Interviewer: The target is a bacterial four helix bundle protein, with this sequence: MAKINSFEEINAWKESRDFNKAIYELTNRGDFEKDFDLKRQIRRASVSISSNIAEGFERNTNREFIHFLYVSKASAGEVRSQLYLALDLGYLEKEEFIILKEKIENISKMLSGFIKYLDN

The starting design is a 63-residue minibinder: MIRKALNLILRYLQGRVSEEEAKKQFKKYRKEMTDEEYDEYIEAFEDVFGDNEEILDYFESVR

Predicted complex (target, then binder):
């Protein structure tokens, strides 16, 4: 019987993991790769999404878990804002921007739904 | 009932509830669910865990 006892089972964490890979691939390309400051900022914000889900999961109470899920949601908002800047600077095509924006918006919705199930 | 069942699964995954206690308590919650409430539980389960058949099947095996 497989042991199922980790934050890896949480949908929002799984989606944020895939999103992190997409951000690293995006920021290693073309002119984005050369913008060290924005690259570092968006990578940090993206990684923070998954990191805070994991950290909240490891805490002792639902109240603490909810706190970290809100931090993850704030980080998702940061990434969404930074994607607009990357689009304006020509670092990604509009079609790719729409895909990534939808993914981060979906992650934010997952976090909100998760908080709702935890909150009485 | 649905939120209680989801929170039970989460507590089990966190190591805060033993396997035996999780199965016992889930069986109780499942008995009290109508078919409609079970459908709502499945939707809520998918929101939190995605298409995680391992967890879903594990807890279904106790009904």
């Amino acid at each position: 019987m497989a042991k199922i006892n980790s934050f890896e089972e949480i949908n929002a964490w799984k989606e944020s993991r895939d999103f992190n890979k997409a951000i690293y691939e995006l920021t290693n390309r073309g002119d984005f790769e050369k913008d060290f400051d924005l690259k570092r900022q968006i990578r940090r914000a993206s990684v923070s999404i998954s990191s805070n889900i994991a950290e909240g999961f490891e805490r002792n109470t639902n109240r603490e878990f909810i706190h970290f899920l809100y931090v993850s949601k704030a980080s998702a908002g940061e990434v969404r804002s930074q994607l607009y800047l990357a689009l304006d600077l020509g670092y990604l095509e509009k079609e790719e921007f729409i895909i990534l924006k939808e993914k981060i918006e979906n992650i934010s919705k997952m976090l909100s739904g998760f908080i709702k199930y935890l909150d009485n | 009932m649905i939120r209680k069942a989801l929170n039970l699964i989460l507590r089990y995954l966190q190591g805060r509830v033993s396997e035996e206690e999780a199965k016992k308590q889930f069986k109780k919650y499942r008995k009290e669910m109508t078919d409609e409430e079970y459908d709502e539980y499945i939707e809520a389960f998918e929101d939190v865990f995605g298409d995680n058949e391992e967890i879903l099947d594990y807890f279904e095996s106790v009904r």

How does it sit?

Designer: All structures and binding effects here are computed predictions, not experimental findings. The binder's first helix lays R3 and L6 against target Y117, L10 against target F114, and L13 and Q14 against target F57. From its third helix, A44, D47 and V48 also meet Y117, while binder F49, N52 and I55 gather around target E9.

Interviewer: The first round changes the binder's R to E at position 16 and Y to F at position 58. What happens?

Designer: Predicted binding is greatly reduced. Binder R16 rests on target N60, and binder Y58 on target M1, but the variant has no reliable placement. Reversing a charge is more drastic than removing a hydroxyl, though neither change is isolated.

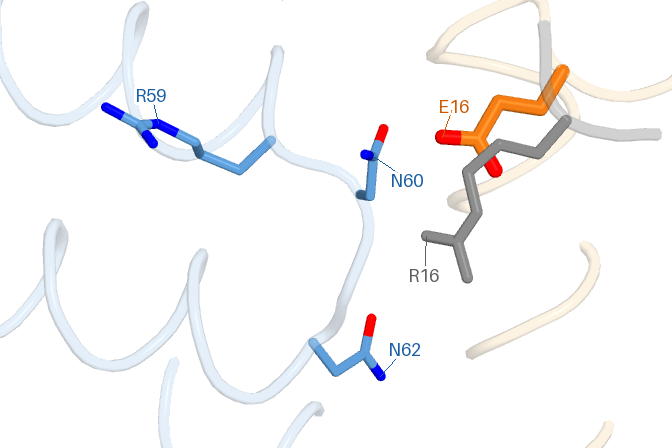
R to E at position 16, overlaid on the earlier pose near target R59, N60 and N62, with the old side chain gray, the new orange and target residues blue. Dashes in these pictures mark polar contacts in a single prediction; the text follows the consensus of the predictions, so the two can differ.

Interviewer: What about I to D at position 2 and L to A at position 10?

Designer: That comes out far behind in the prediction, with no dependable pose. Binder I2 has no steady contact, whereas L10 covers target F114, and alanine may leave that ring exposed.

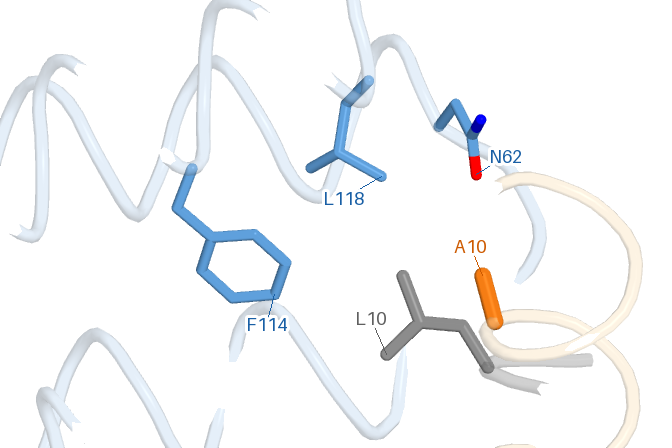
L to A at position 10, overlaid on the earlier pose near target F114 and L118.

Interviewer: And L to F at position 10 with D to A at position 47?

Designer: It is a much poorer predicted binder, and its placement is uncertain. Phenylalanine may crowd target F114 where leucine fits, and alanine cannot make binder D47's hydrogen bond to target Y117.

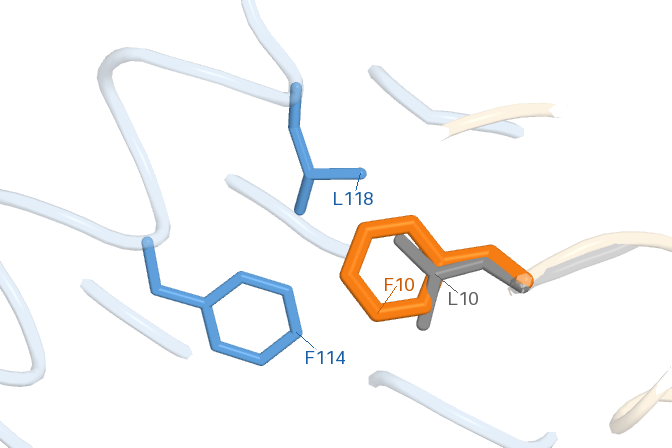
L to F at position 10, beside target F114 and L118.

Interviewer: N to Y at position 7 and Y to V at position 58?

Designer: The pair is predicted to weaken binding sharply, leaving no clear pose. Binder N7 hydrogen-bonds to target N62 and the Y117 backbone, which a bulky ring probably cannot reproduce. Valine may also fall short of target M1.

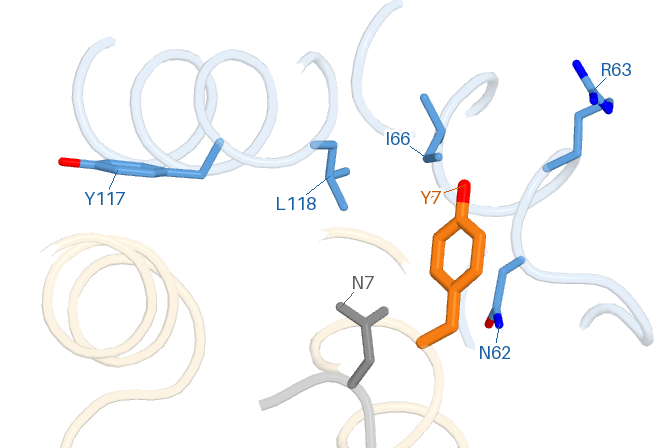
N to Y at position 7, near target N62, Y117 and L118.

Interviewer: How about L to Y at position 10 and N to E at position 52?

Designer: They are computed to be highly unfavorable, and the binder cannot be placed reliably. Tyrosine brings bulk and a hydroxyl to the nonpolar contact with target F114. Binder N52 hydrogen-bonds to target E9, which glutamate could repel.

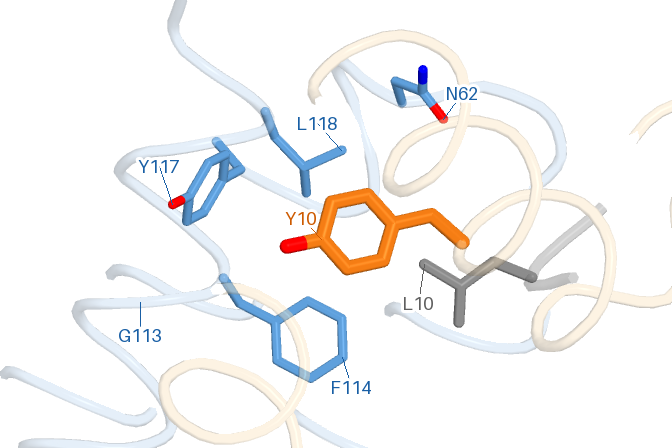
L to Y at position 10, near target F114, Y117 and L118.

Interviewer: R to K at position 3 and N to Q at position 7?

Designer: Predicted binding is improved, and this becomes the working design. Binder K3 still lies against target Y117, while its hydrogen bond moves from the backbone of target D119 to that of K116. Binder Q7 keeps the bond to Y117's backbone but drops target N62. Both changes preserve their chemistry and alter reach, which may suit this end of the target's helix.

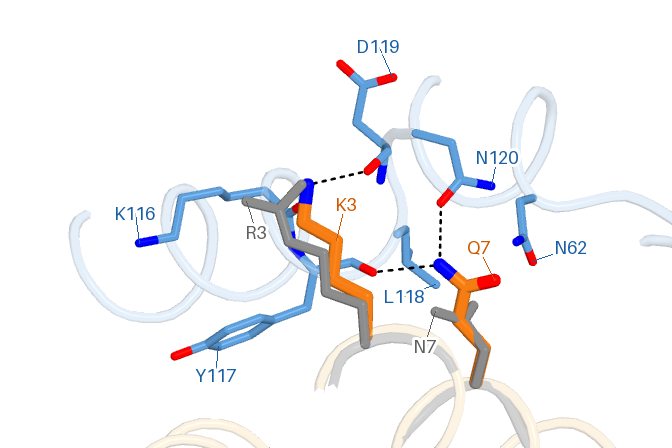
N to Q at position 7 and R to K at position 3, near target K116, Y117 and D119.

Interviewer: L to I at position 6, L to F at position 13 and R to K at position 16?

Designer: Predicted binding is essentially unchanged, so none is kept. Binder F13 retains target F57 and adds N5, E9 and a backbone bond with S6, while binder K16 keeps the bonds to the target's R59 and N60 backbone. Losses may offset the gains: binder I6 only grazes target Y117, and the bonds to target K116 and the N60 side chain disappear.

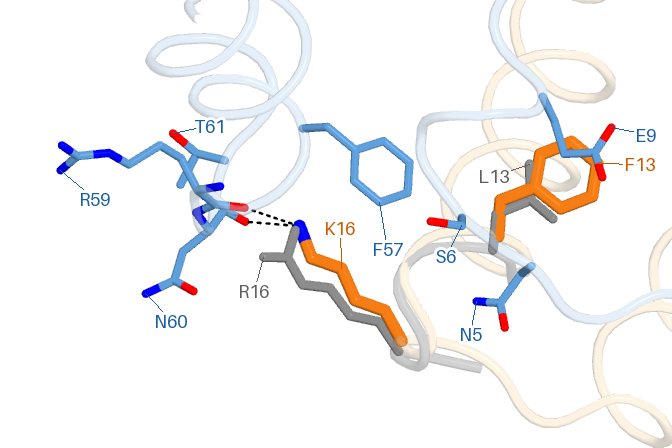
L to F at position 13 and R to K at position 16, near target S6, E9, F57 and N60.

Interviewer: D to N at position 51, I to V at position 55 and Y to M at position 58?

Designer: This round falls far behind in the prediction, without a settled pose. Binder D51 has no steady partner, but I55 touches target I4 and E9, and binder Y58 also touches I4. Smaller side chains may loosen that patch.

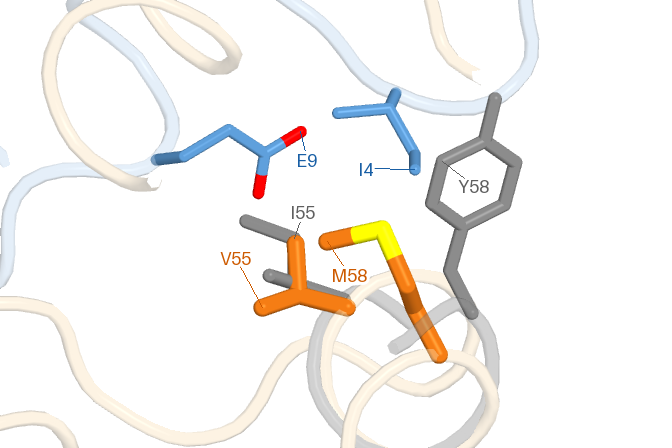
I to V at position 55 and Y to M at position 58, overlaid on the earlier pose near target I4 and E9.

Interviewer: R to S at position 16, G to Q at position 50 and Y to V at position 58?

Designer: Predicted binding is much reduced, and no trustworthy pose emerges. Serine probably cannot span arginine's distance to target R59 and N60, and valine may lose target I4. Binder G50 only brushes target N11, but replacing glycine could strain its loop.

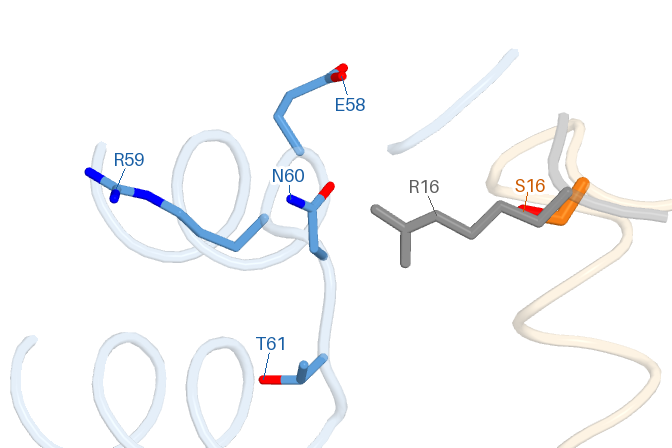
R to S at position 16, overlaid on the earlier pose near target R59 and N60.

Interviewer: L to I at position 6, E to K at position 46 and D to N at position 51?

Designer: These come out ahead in the prediction, and all join the working design. Their own contacts hardly explain it: I6 still meets target Y117, K46 still skims target N11, and N51 has no steady partner. Elsewhere, binder L10 gains target F57 and F65, and binder D47 trades its bond to target Y117 for a backbone bond to N11. Shedding negative charge might help near target E9.

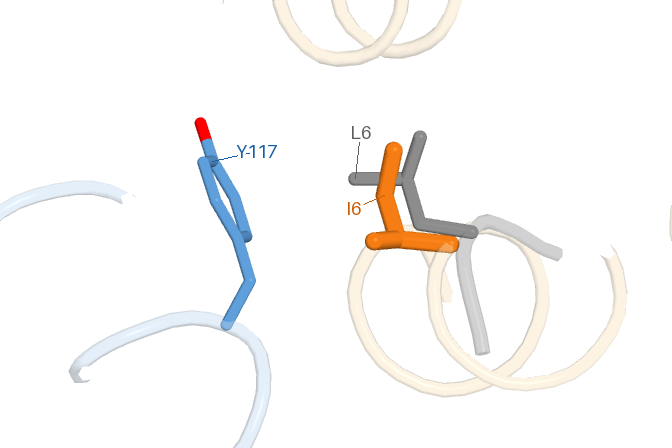
L to I at position 6, beside target Y117.

Interviewer: L to F at position 13, R to K at position 16 and I to V at position 55?

Designer: Predicted binding stays about level, and the working design stands. Binder F13 adds target A2 and backbone bonds with N5 and S6. Perhaps cancelling that, binder K16 holds only the target's N60 backbone, and binder Q7 loses a bond to target N62 that the working design has regained. Position 55 makes no steady contact either way.

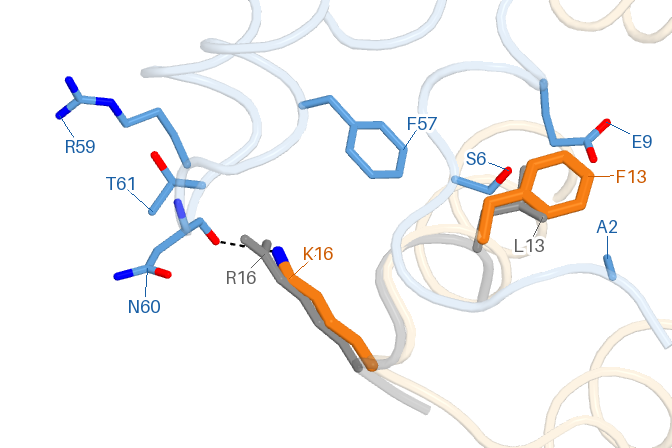
L to F at position 13 and R to K at position 16, near target A2, S6, F57 and N60.

Interviewer: A to F at position 44 and E to F at position 54?

Designer: They are predicted to weaken binding greatly. Binder F44 still meets target Y117, and position 54 shifts from target M1 to A2. Binder K3 leaves target Y117 and D119 for N120, and binder Q7 loses target N62. The ring at 44 may disturb the fit around Y117.

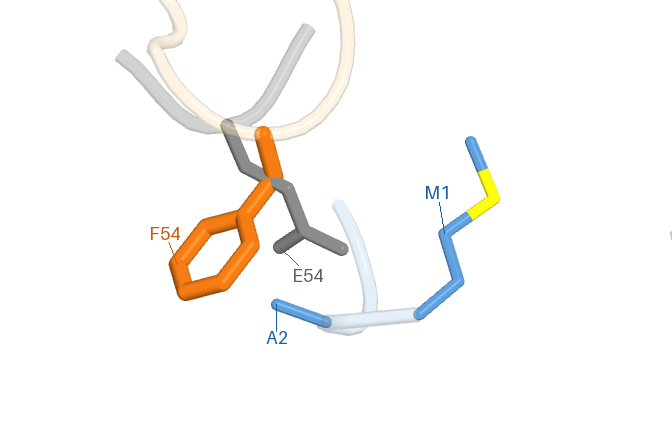
E to F at position 54, near target M1 and A2.

Interviewer: Q to T at position 14 and R to Y at position 16?

Designer: That gives a far poorer predicted binder, with an unresolved pose. Binder Q14 lies against target F57 and bonds to its backbone, and threonine may be too short for both. Tyrosine is unlikely to reproduce arginine's bonds to target R59 and N60.

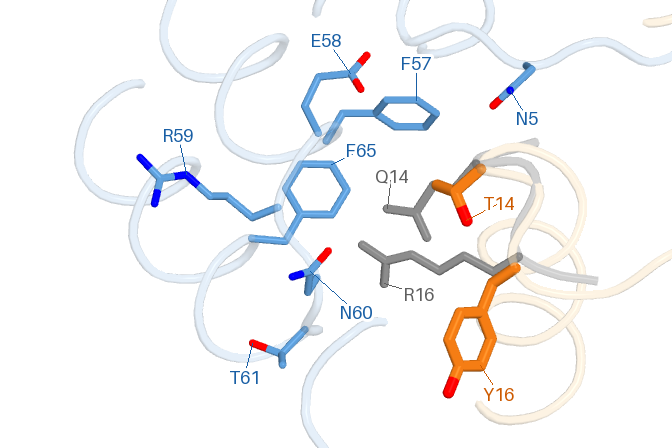
R to Y at position 16 and Q to T at position 14, near target F57, R59 and N60.

Interviewer: R to V at position 16, A to Q at position 44 and V to K at position 48?

Designer: The set is computed to be strongly unfavorable, with no reliable placement. Valine's side chain cannot hydrogen-bond to target R59 or N60, and glutamine may crowd target Y117. Lysine would put a charge where binder V48 nestles against target F114 and Y117.

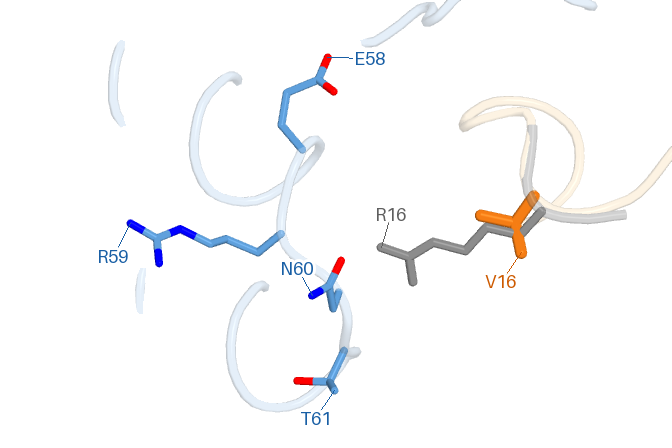
R to V at position 16, overlaid on the earlier pose near target R59 and N60.

Interviewer: L to F at position 13, E to R at position 32 and E to K at position 54?

Designer: These are predicted to strengthen binding, and all are carried forward. Binder F13 keeps target E9 and F57 and adds a backbone bond with S6. Position 54 lets go of target M1, and neither K54 nor R32 has a steady partner. Earlier rounds containing F13 come out level, so the charge shift or retaining binder R16 may matter.

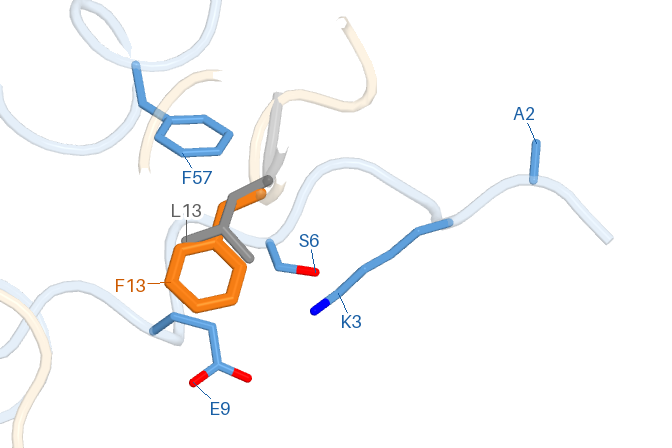
L to F at position 13, near target S6, E9 and F57.

Interviewer: Q to Y at position 14, G to K at position 15 and D to S at position 47?

Designer: Predicted binding is sharply reduced, and the pose is uncertain. Tyrosine may break binder Q14's hold on target F57. Binder G15 only grazes target K3 and N5, but its turn may need glycine. Binder D47 bonds to target N11 through its backbone, so serine's effect is unclear.

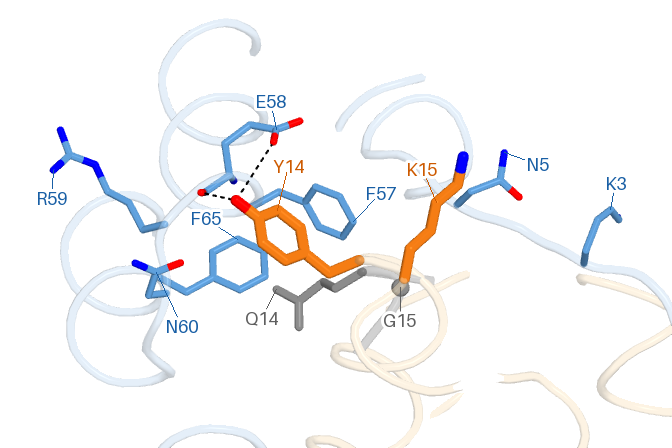
Q to Y at position 14 and G to K at position 15, near target K3, N5 and F57.

Interviewer: Which design is best overall?

Designer: The working design carrying K3, I6, Q7, F13, R32, K46, N51 and K54. It is a far better predicted binder than the start, with a confidently modelled interface: MIKKAIQLILRYFQGRVSEEEAKKQFKKYRKRMTDEEYDEYIEAFKDVFGNNEKILDYFESVR

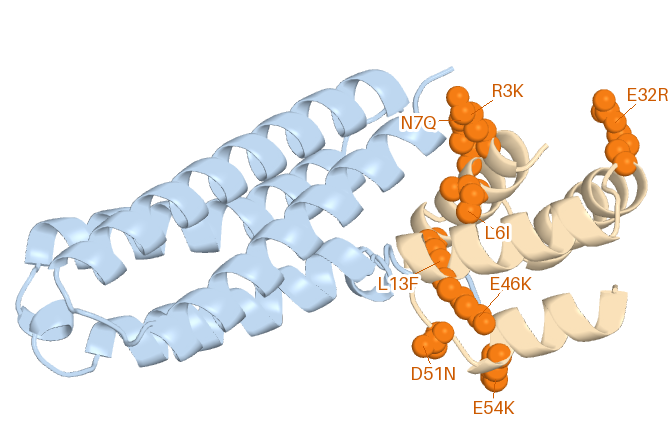
The final complex, with the target pale blue, the binder pale orange and side chains that differ from the start as orange spheres.

Interviewer: What does this target want from a binder?

Designer: The predictions favor nonpolar cover for its aromatic residues: binder I6, A44 and V48 on target Y117, leucine at 10 among target F57, F65 and F114, and leucine or phenylalanine at 13 on F57. Around these, they favor long polar side chains that reach the target's backbone, namely binder K3, Q7, Q14 and R16, with lysine apparently tolerated at 16. They also favor neutral N52 beside target E9, and fewer acidic residues on the binder.

Because the changes come in groups, individual blame is an inference. Still, the predictions argue against shrinking or enlarging binder L10, placing rings at 7 or 44, charging position 48, losing the positive side chain at 16, or replacing Q14, Y58 or the loop glycines.